# Mutating a minibinder against a phage tail assembly chaperone-like protein

The target was a phage tail assembly chaperone-like domain-containing protein from Vibrionaceae, possibly just one domain of it. Its site ran along a helical stretch, where isoleucines lay among acidic and other polar residues, and into the preceding loop.

Target sequence: MMEQNFNYGRPESEIIRDIEWESIRTQRDARLKATDFVIIQSQETGQIIPEKWKIYRQSLRDIPQTYDNPDDIVWPTKPTI

Starting minibinder, 70 residues: SMTAEEFVRKYKEIMLTEDSKERKRKIKELFEELSKMSKDEREELLNKASNLEPKAAKEYFYYQYYRLKQ

Co-folded model of the target and the binder:
Amino acid sequence: MMEQNFNYGRPESEIIRDIEWESIRTQRDARLKATDFVIIQSQETGQIIPEKWKIYRQSLRDIPQTYDNPDDIVWPTKPTI
Amino acid sequence: SMTAEEFVRKYKEIMLTEDSKERKRKIKELFEELSKMSKDEREELLNKASNLEPKAAKEYFYYQYYRLKQ
Repeated sequence: MMEQNFNYGRPESEIIRDIEWESIRTQRDARLKATDFVIIQSQETGQIIPEKWKIYRQSLRDIPQTYDNPDDIVWPTKPTI
Repeated sequence: SMTAEEFVRKYKEIMLTEDSKERKRKIKELFEELSKMSKDEREELLNKASNLEPKAAKEYFYYQYYRLKQ
């Protein structure tokens, strides 16, 4: 009963918010990984990465800075091949 | 009763759930399932889970601590 963490008991809403952001980051990272083929293809062929893929990937990376509330996030639309 | 492996599997599945309301419901249900286990079984589960997926065990610890403070 004397631990500092005990006195800093986190409200349920903060705990849930942290879990929600963990989920969002997990899903964001999976979406980024699914686009790795574009990076590899560019390196192997010498072709530049199409702008639509650069924009998509940047939008994904920016999600934690773009939204304050994880309930408000909107996933960017994945470009077609 | 739920095993450490099953707890970790369910937690990881929840992390990939796109719907926010469903995700919140599932995580609360999972943590309540742990809270209903006997103390000894829960402690053994959490010890094993801490090696498999530390984040899941950590978040449950905070959740349990909050509810005890109410």

At the start, binder helix 1 and the following loop met target E22, S23, T26, Q27 and R31. Helix 2 faced target I16 and I19 and the acidic E12, E20 and D71, while helix 4 reached from target E22 toward R10.

All structures and binding changes described here were computed, and none was measured in the lab. Each variant was made from the best design so far.

## 1. K to W at position 69

The variant with K to W at position 69 was predicted to bind the target about the same. This position lay in the binder's C-terminal loop, where neither lysine nor tryptophan kept a steady hold on the target. The large ring apparently found nothing to settle against, and the mutation was dropped.

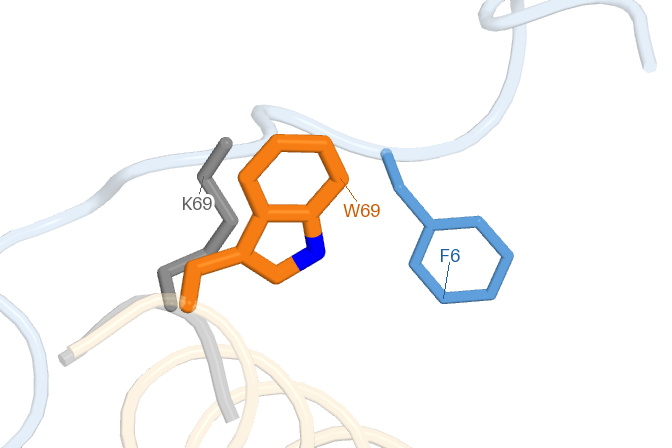
K to W at binder position 69 near target F6, with the old side chain gray, the new one orange and the target blue. Dashes in these pictures mark polar contacts in a single prediction; the text follows the consensus of the predictions, so the two can differ.

## 2. R to Q at position 23 and K to R at position 69

In brief, the prediction for R to Q at position 23 with K to R at position 69 was far worse. Binder R23, in helix 2, had lain against target E20 and S23, forming a salt bridge with the first and a hydrogen bond with the second. The variant could not be placed reliably on the target, so its contacts were unknown. Losing the positive charge at 23 was a plausible cause, though the mutations were not separated. Neither was kept.

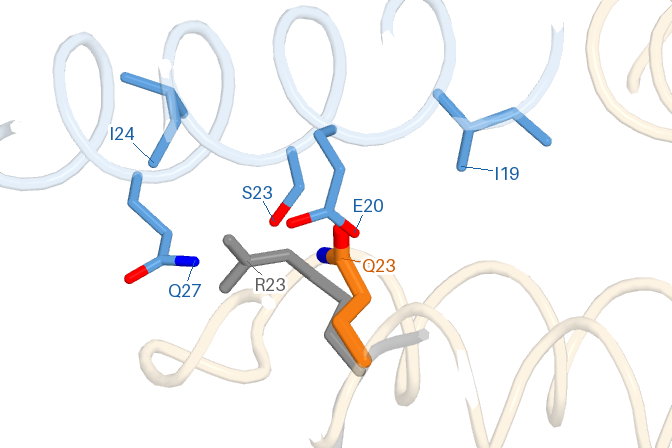
R to Q at binder position 23, laid onto the earlier design's pose beside target I19, E20, S23, I24 and Q27.

## 3. E to F at position 59

For E to F at position 59, predicted binding went up. The glutamate in binder helix 4 had rested on target I19 while holding its negative charge near target E22. Phenylalanine kept the I19 contact without that charge, probably easing repulsion and giving the isoleucine a better hydrophobic partner. Binder Y62 also settled onto target D18 and I19, and binder E53 no longer sat close to target E22. This became the best design so far.

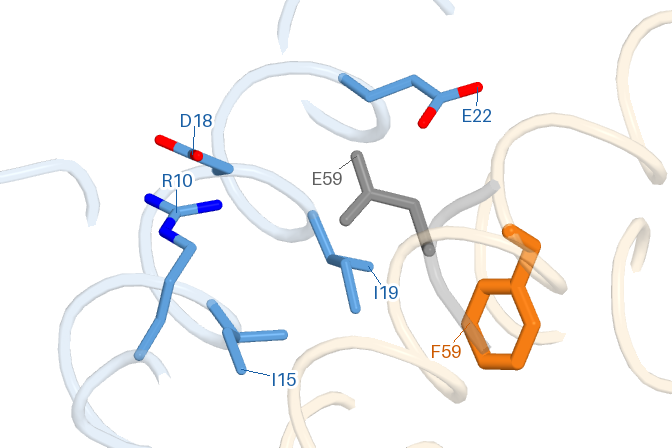
E to F at binder position 59, with target R10, I15, D18, I19 and E22.

## 4. E to K at position 44

With E to K at position 44, the design was expected to bind about as well as before. Neither residue, on binder helix 3, touched the target consistently, which likely explained why even a charge reversal mattered so little. The glutamate stayed.

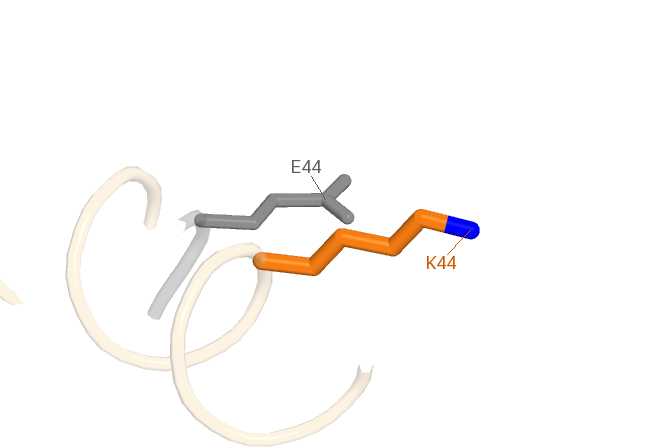
E to K at binder position 44, with no target residue close enough to be drawn.

## 5. T to K at position 17 and I to M at position 27

In a word, the modelled result of T to K at position 17 with I to M at position 27 was worse. Binder loop residue 17 still hydrogen-bonded to target Q27 through its backbone. In helix 2, however, binder I27 had covered target I16 and I19, whereas methionine made no lasting contact. The binder shifted, and its M15 came off target T26. The lost hydrophobic packing at 27 seemed the likelier cause, but neither mutation was tested alone. Both were dropped.

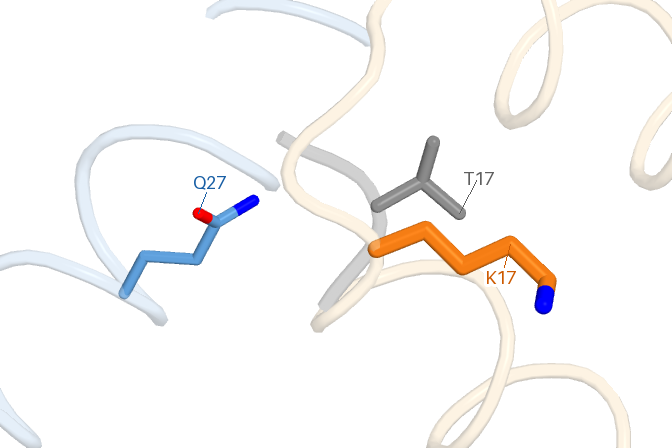
T to K at binder position 17, with target Q27.

## 6. L to K at position 68

The call for L to K at position 68 was that computed binding stayed flat. The leucine, at the end of binder helix 4, had no steady partner on the target, while lysine lay against target Y8. That new contact brought no clear benefit, and the leucine was retained.

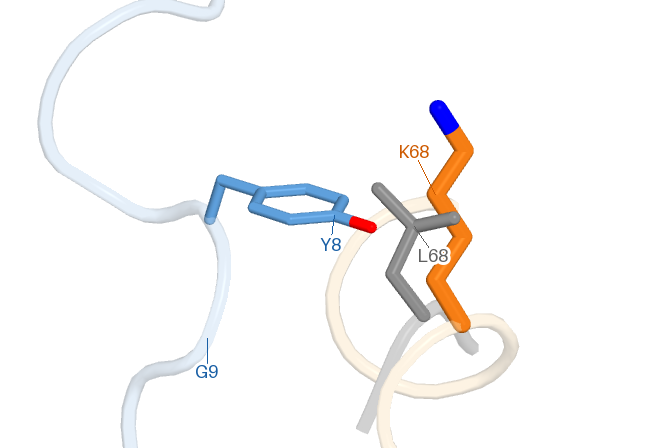
L to K at binder position 68, with target Y8 and G9.

## 7. F to S at position 59

The variant with F to S at position 59 was predicted to bind far worse. Where phenylalanine had pressed against target I19, the small, polar serine only grazed target I19 and E22. Binder I27 and F31 lost their hold on target I19 too. Since serine also lacked the original negative charge, removing that charge was evidently not enough, and the position seemed to need bulk to support a hydrophobic cluster. Binder F59 stayed.

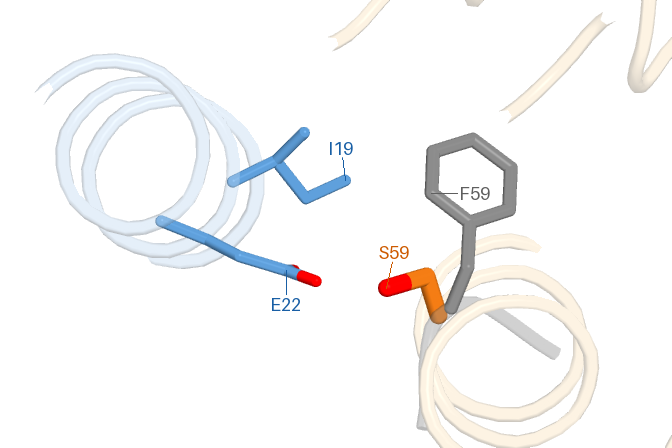
F to S at binder position 59, with target I19 and E22.

## 8. L to Q at position 68

One word summed up the prediction for L to Q at position 68: neutral. Glutamine reached target Y8, which leucine had not steadily touched. As with lysine, leaning on that loop residue appeared to add little, and the mutation was not carried forward.

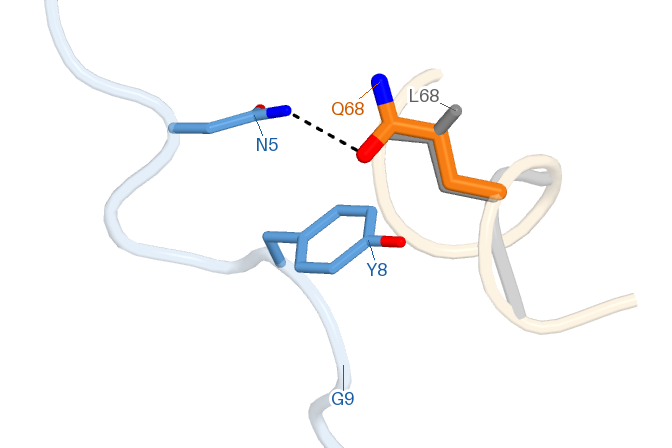
L to Q at binder position 68, with target N5, Y8 and G9.

## 9. K to L at position 69

For K to L at position 69, modelled binding was about level. In the best design so far, binder K69 touched target P11, and leucine spread across target R10, P11, E12 and I15. The broader contact did not explain the unchanged result, and the lysine remained.

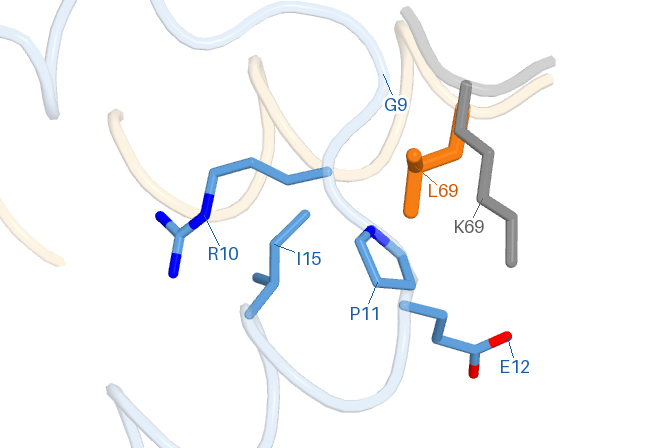
K to L at binder position 69, with target G9, R10, P11, E12 and I15.

## 10. Y to H at position 62

Changing Y to H at position 62 gave a design expected to bind better. The tyrosine in binder helix 4 had lain across target I15, D18 and I19. Histidine kept both isoleucine contacts and hydrogen-bonded to target E22. That glutamate also gained a salt bridge with binder K58, while losing its hydrogen bond with binder Y11. The smaller, polar ring may have suited this border between hydrophobic and acidic surface. The variant, carrying F59 and H62, became the best design so far.

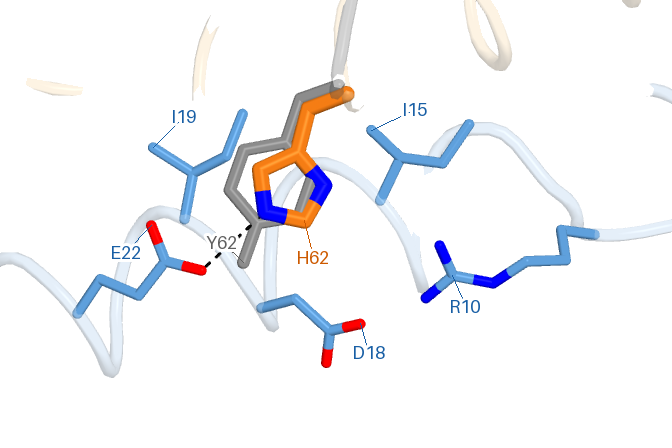
Y to H at binder position 62, with target R10, I15, D18, I19 and E22.

## 11. R to M at position 23

Put briefly, the computed outcome of R to M at position 23 was far worse. Methionine fitted against target E20 and S23 but could not replace arginine's salt bridge with E20. This single mutation suggested that the charge pair mattered more than simply filling the space. Binder R23 was kept.

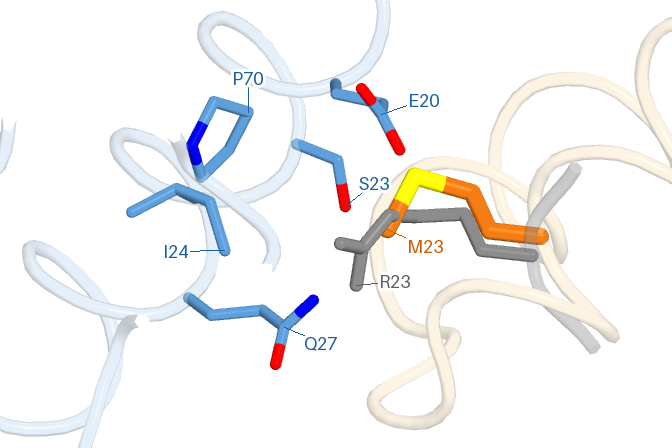
R to M at binder position 23, with target E20, S23, I24, Q27 and P70.

## 12. M to H at position 15

With M to H at position 15, predicted binding went down. Like methionine, histidine reached from binder helix 1 to target E22, S23 and T26, and its side chain added hydrogen bonding to S23. Elsewhere, binder I14 lost its backbone hydrogen bond to target S23, and binder K24 lost its salt bridge with target E20. A rigid ring may have fitted less comfortably than a flexible chain. The methionine stayed.

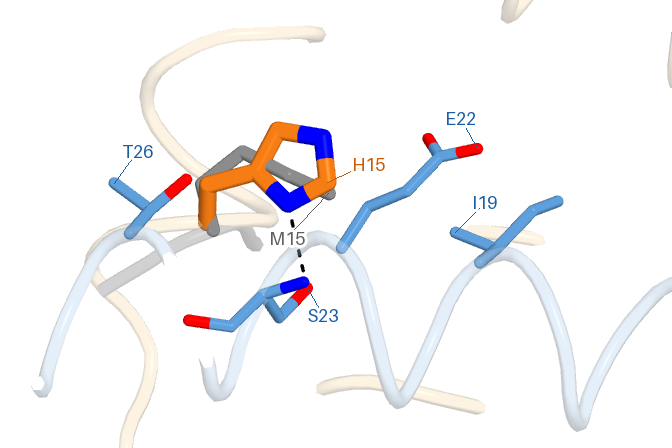
M to H at binder position 15, with target I19, E22, S23 and T26.

## 13. L to A at position 16 and R to Q at position 23

The variant pairing L to A at position 16 with R to Q at position 23 was predicted to bind far worse. Binder L16, in helix 1, had only brushed target S23, T26 and Q27, and alanine brushed just Q27. Binder Q23 hydrogen-bonded to target S23, but the salt bridge with target E20 was gone. Binder M15 and F31 also came off target T26 and I19, respectively. The result fitted a need for arginine at 23, although alanine could have contributed. Both mutations were discarded.

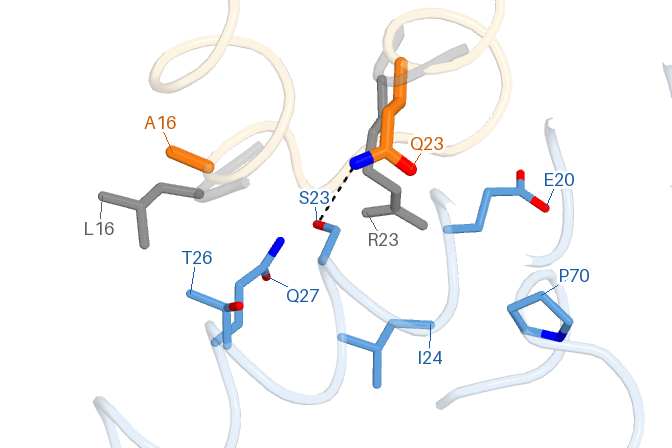
R to Q at binder position 23 and L to A at 16, with target E20, S23, I24, T26, Q27 and P70.

## 14. I to L at position 27 and L to E at position 68

In short, I to L at position 27 with L to E at position 68 was modelled as far worse. Binder L27 touched target I19 but no longer I16, and binder K24 lost its salt bridge with target E20. Position 68 had no stable contact before or after. Altered packing or extra negative charge against an acidic target might have hurt, but the contacts did not clearly account for so large a drop. Neither mutation was kept.

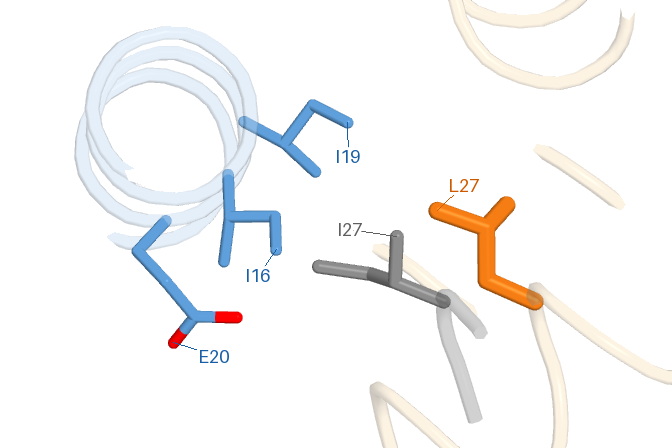
I to L at binder position 27, with target I16, I19 and E20.

## 15. L to I at position 68

The call for L to I at position 68 was little change in predicted binding. The two side chains shared size and hydrophobic character, and neither engaged the target steadily, so there was probably little to gain or lose. The best design so far stood.

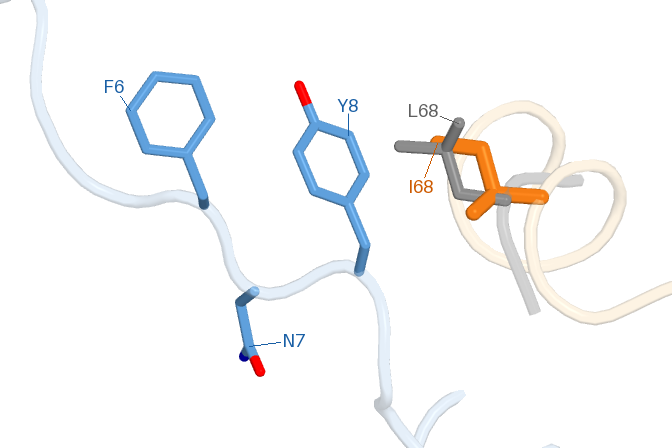
L to I at binder position 68, with target F6, N7 and Y8.

## 16. R to F at position 23

With R to F at position 23, the design was expected to bind worse. The ring lay over target I19, E20 and S23 but gave up the salt bridge with E20. Binder M15 and T17 also lost their backbone hydrogen bonds to target Q27. Wider packing apparently could not repay those polar losses, and arginine remained.

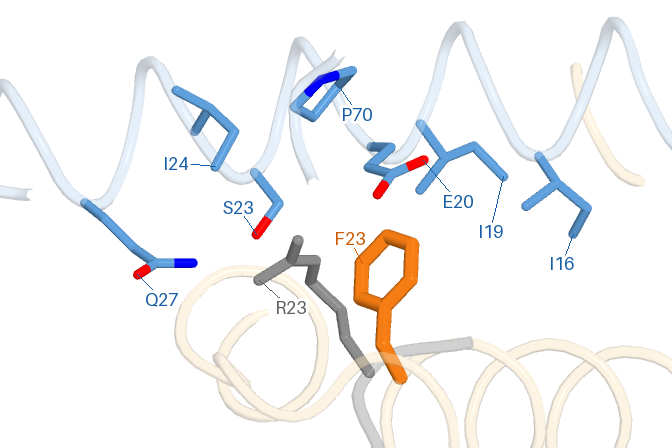
R to F at binder position 23, with target residues including I19, E20, S23 and Q27.

## 17. L to F at positions 16 and 68

In a word, the prediction for L to F at both positions 16 and 68 was better. Binder F16 rested on target T26, which leucine had only skimmed. Binder F68 gained a backbone-to-backbone hydrogen bond with target G9, and binder Q70 gained one with target R10, although binder H62 left target I15. Either end of the interface, or both, could have supplied the improvement. Both mutations entered the best design so far.

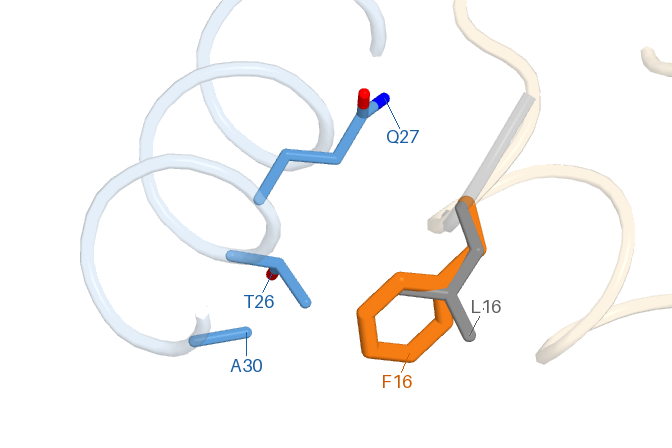
L to F at binder position 16, with target T26, Q27 and A30.

## 18. I to L at positions 14 and 27

For I to L at both positions 14 and 27, computed binding was flat. Binder residue 14, in helix 1, still only grazed target S23, and binder residue 27 still rested on target I19. Binder F16 extended onto target Q27 and A30 while binder K58 lost its salt bridge with target E22, so gains and losses may have balanced. Tolerance of leucine at 27 cast suspicion on the glutamate at 68 in variant 14, though the surrounding sequences differed. Neither mutation was carried forward.

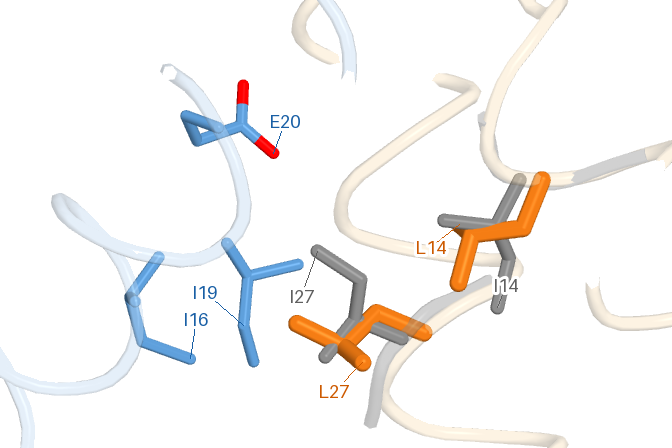
I to L at binder positions 27 and 14, with target I16, I19 and E20.

## The final design

The overall best was variant 17, which was predicted to bind far better than the start, with a confidently modelled interface. It carried E to F at position 59, Y to H at position 62, and L to F at positions 16 and 68.

Final sequence: SMTAEEFVRKYKEIMFTEDSKERKRKIKELFEELSKMSKDEREELLNKASNLEPKAAKFYFHYQYYRFKQ

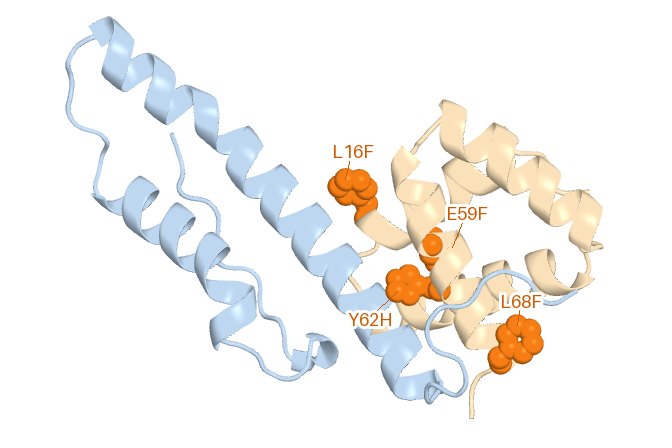
The whole final complex, with the target pale blue, the binder pale orange and side chains that differ from the start as orange spheres.

## What this target wanted from a binder

The predictions favored a hydrophobic cluster around target I19, built from phenylalanines at binder positions 31 and 59 and a branched aliphatic residue at 27. Around it, they favored partners for the target's acids: binder R23 for target E20, and a compact hydrogen-bonding histidine at binder position 62 for target E22. Binder K24, K28 and K58 supplied further salt bridges, though these positions were never mutated.

At one end, the predictions preferred flexible methionine at binder position 15, with the backbones of 15 and 17 bonded to target Q27. Phenylalanines at binder positions 16 and 68 were favored as a pair, their separate contributions unknown. The single mutations at binder positions 44, 68 and 69 made little predicted difference, even when they added contacts.

The predictions argued against an uncharged residue at binder position 23, an acidic or small polar one at 59, and histidine at 15. Methionine at 27 and glutamate at 68 also looked worth avoiding, with less certainty because each appeared only alongside another mutation.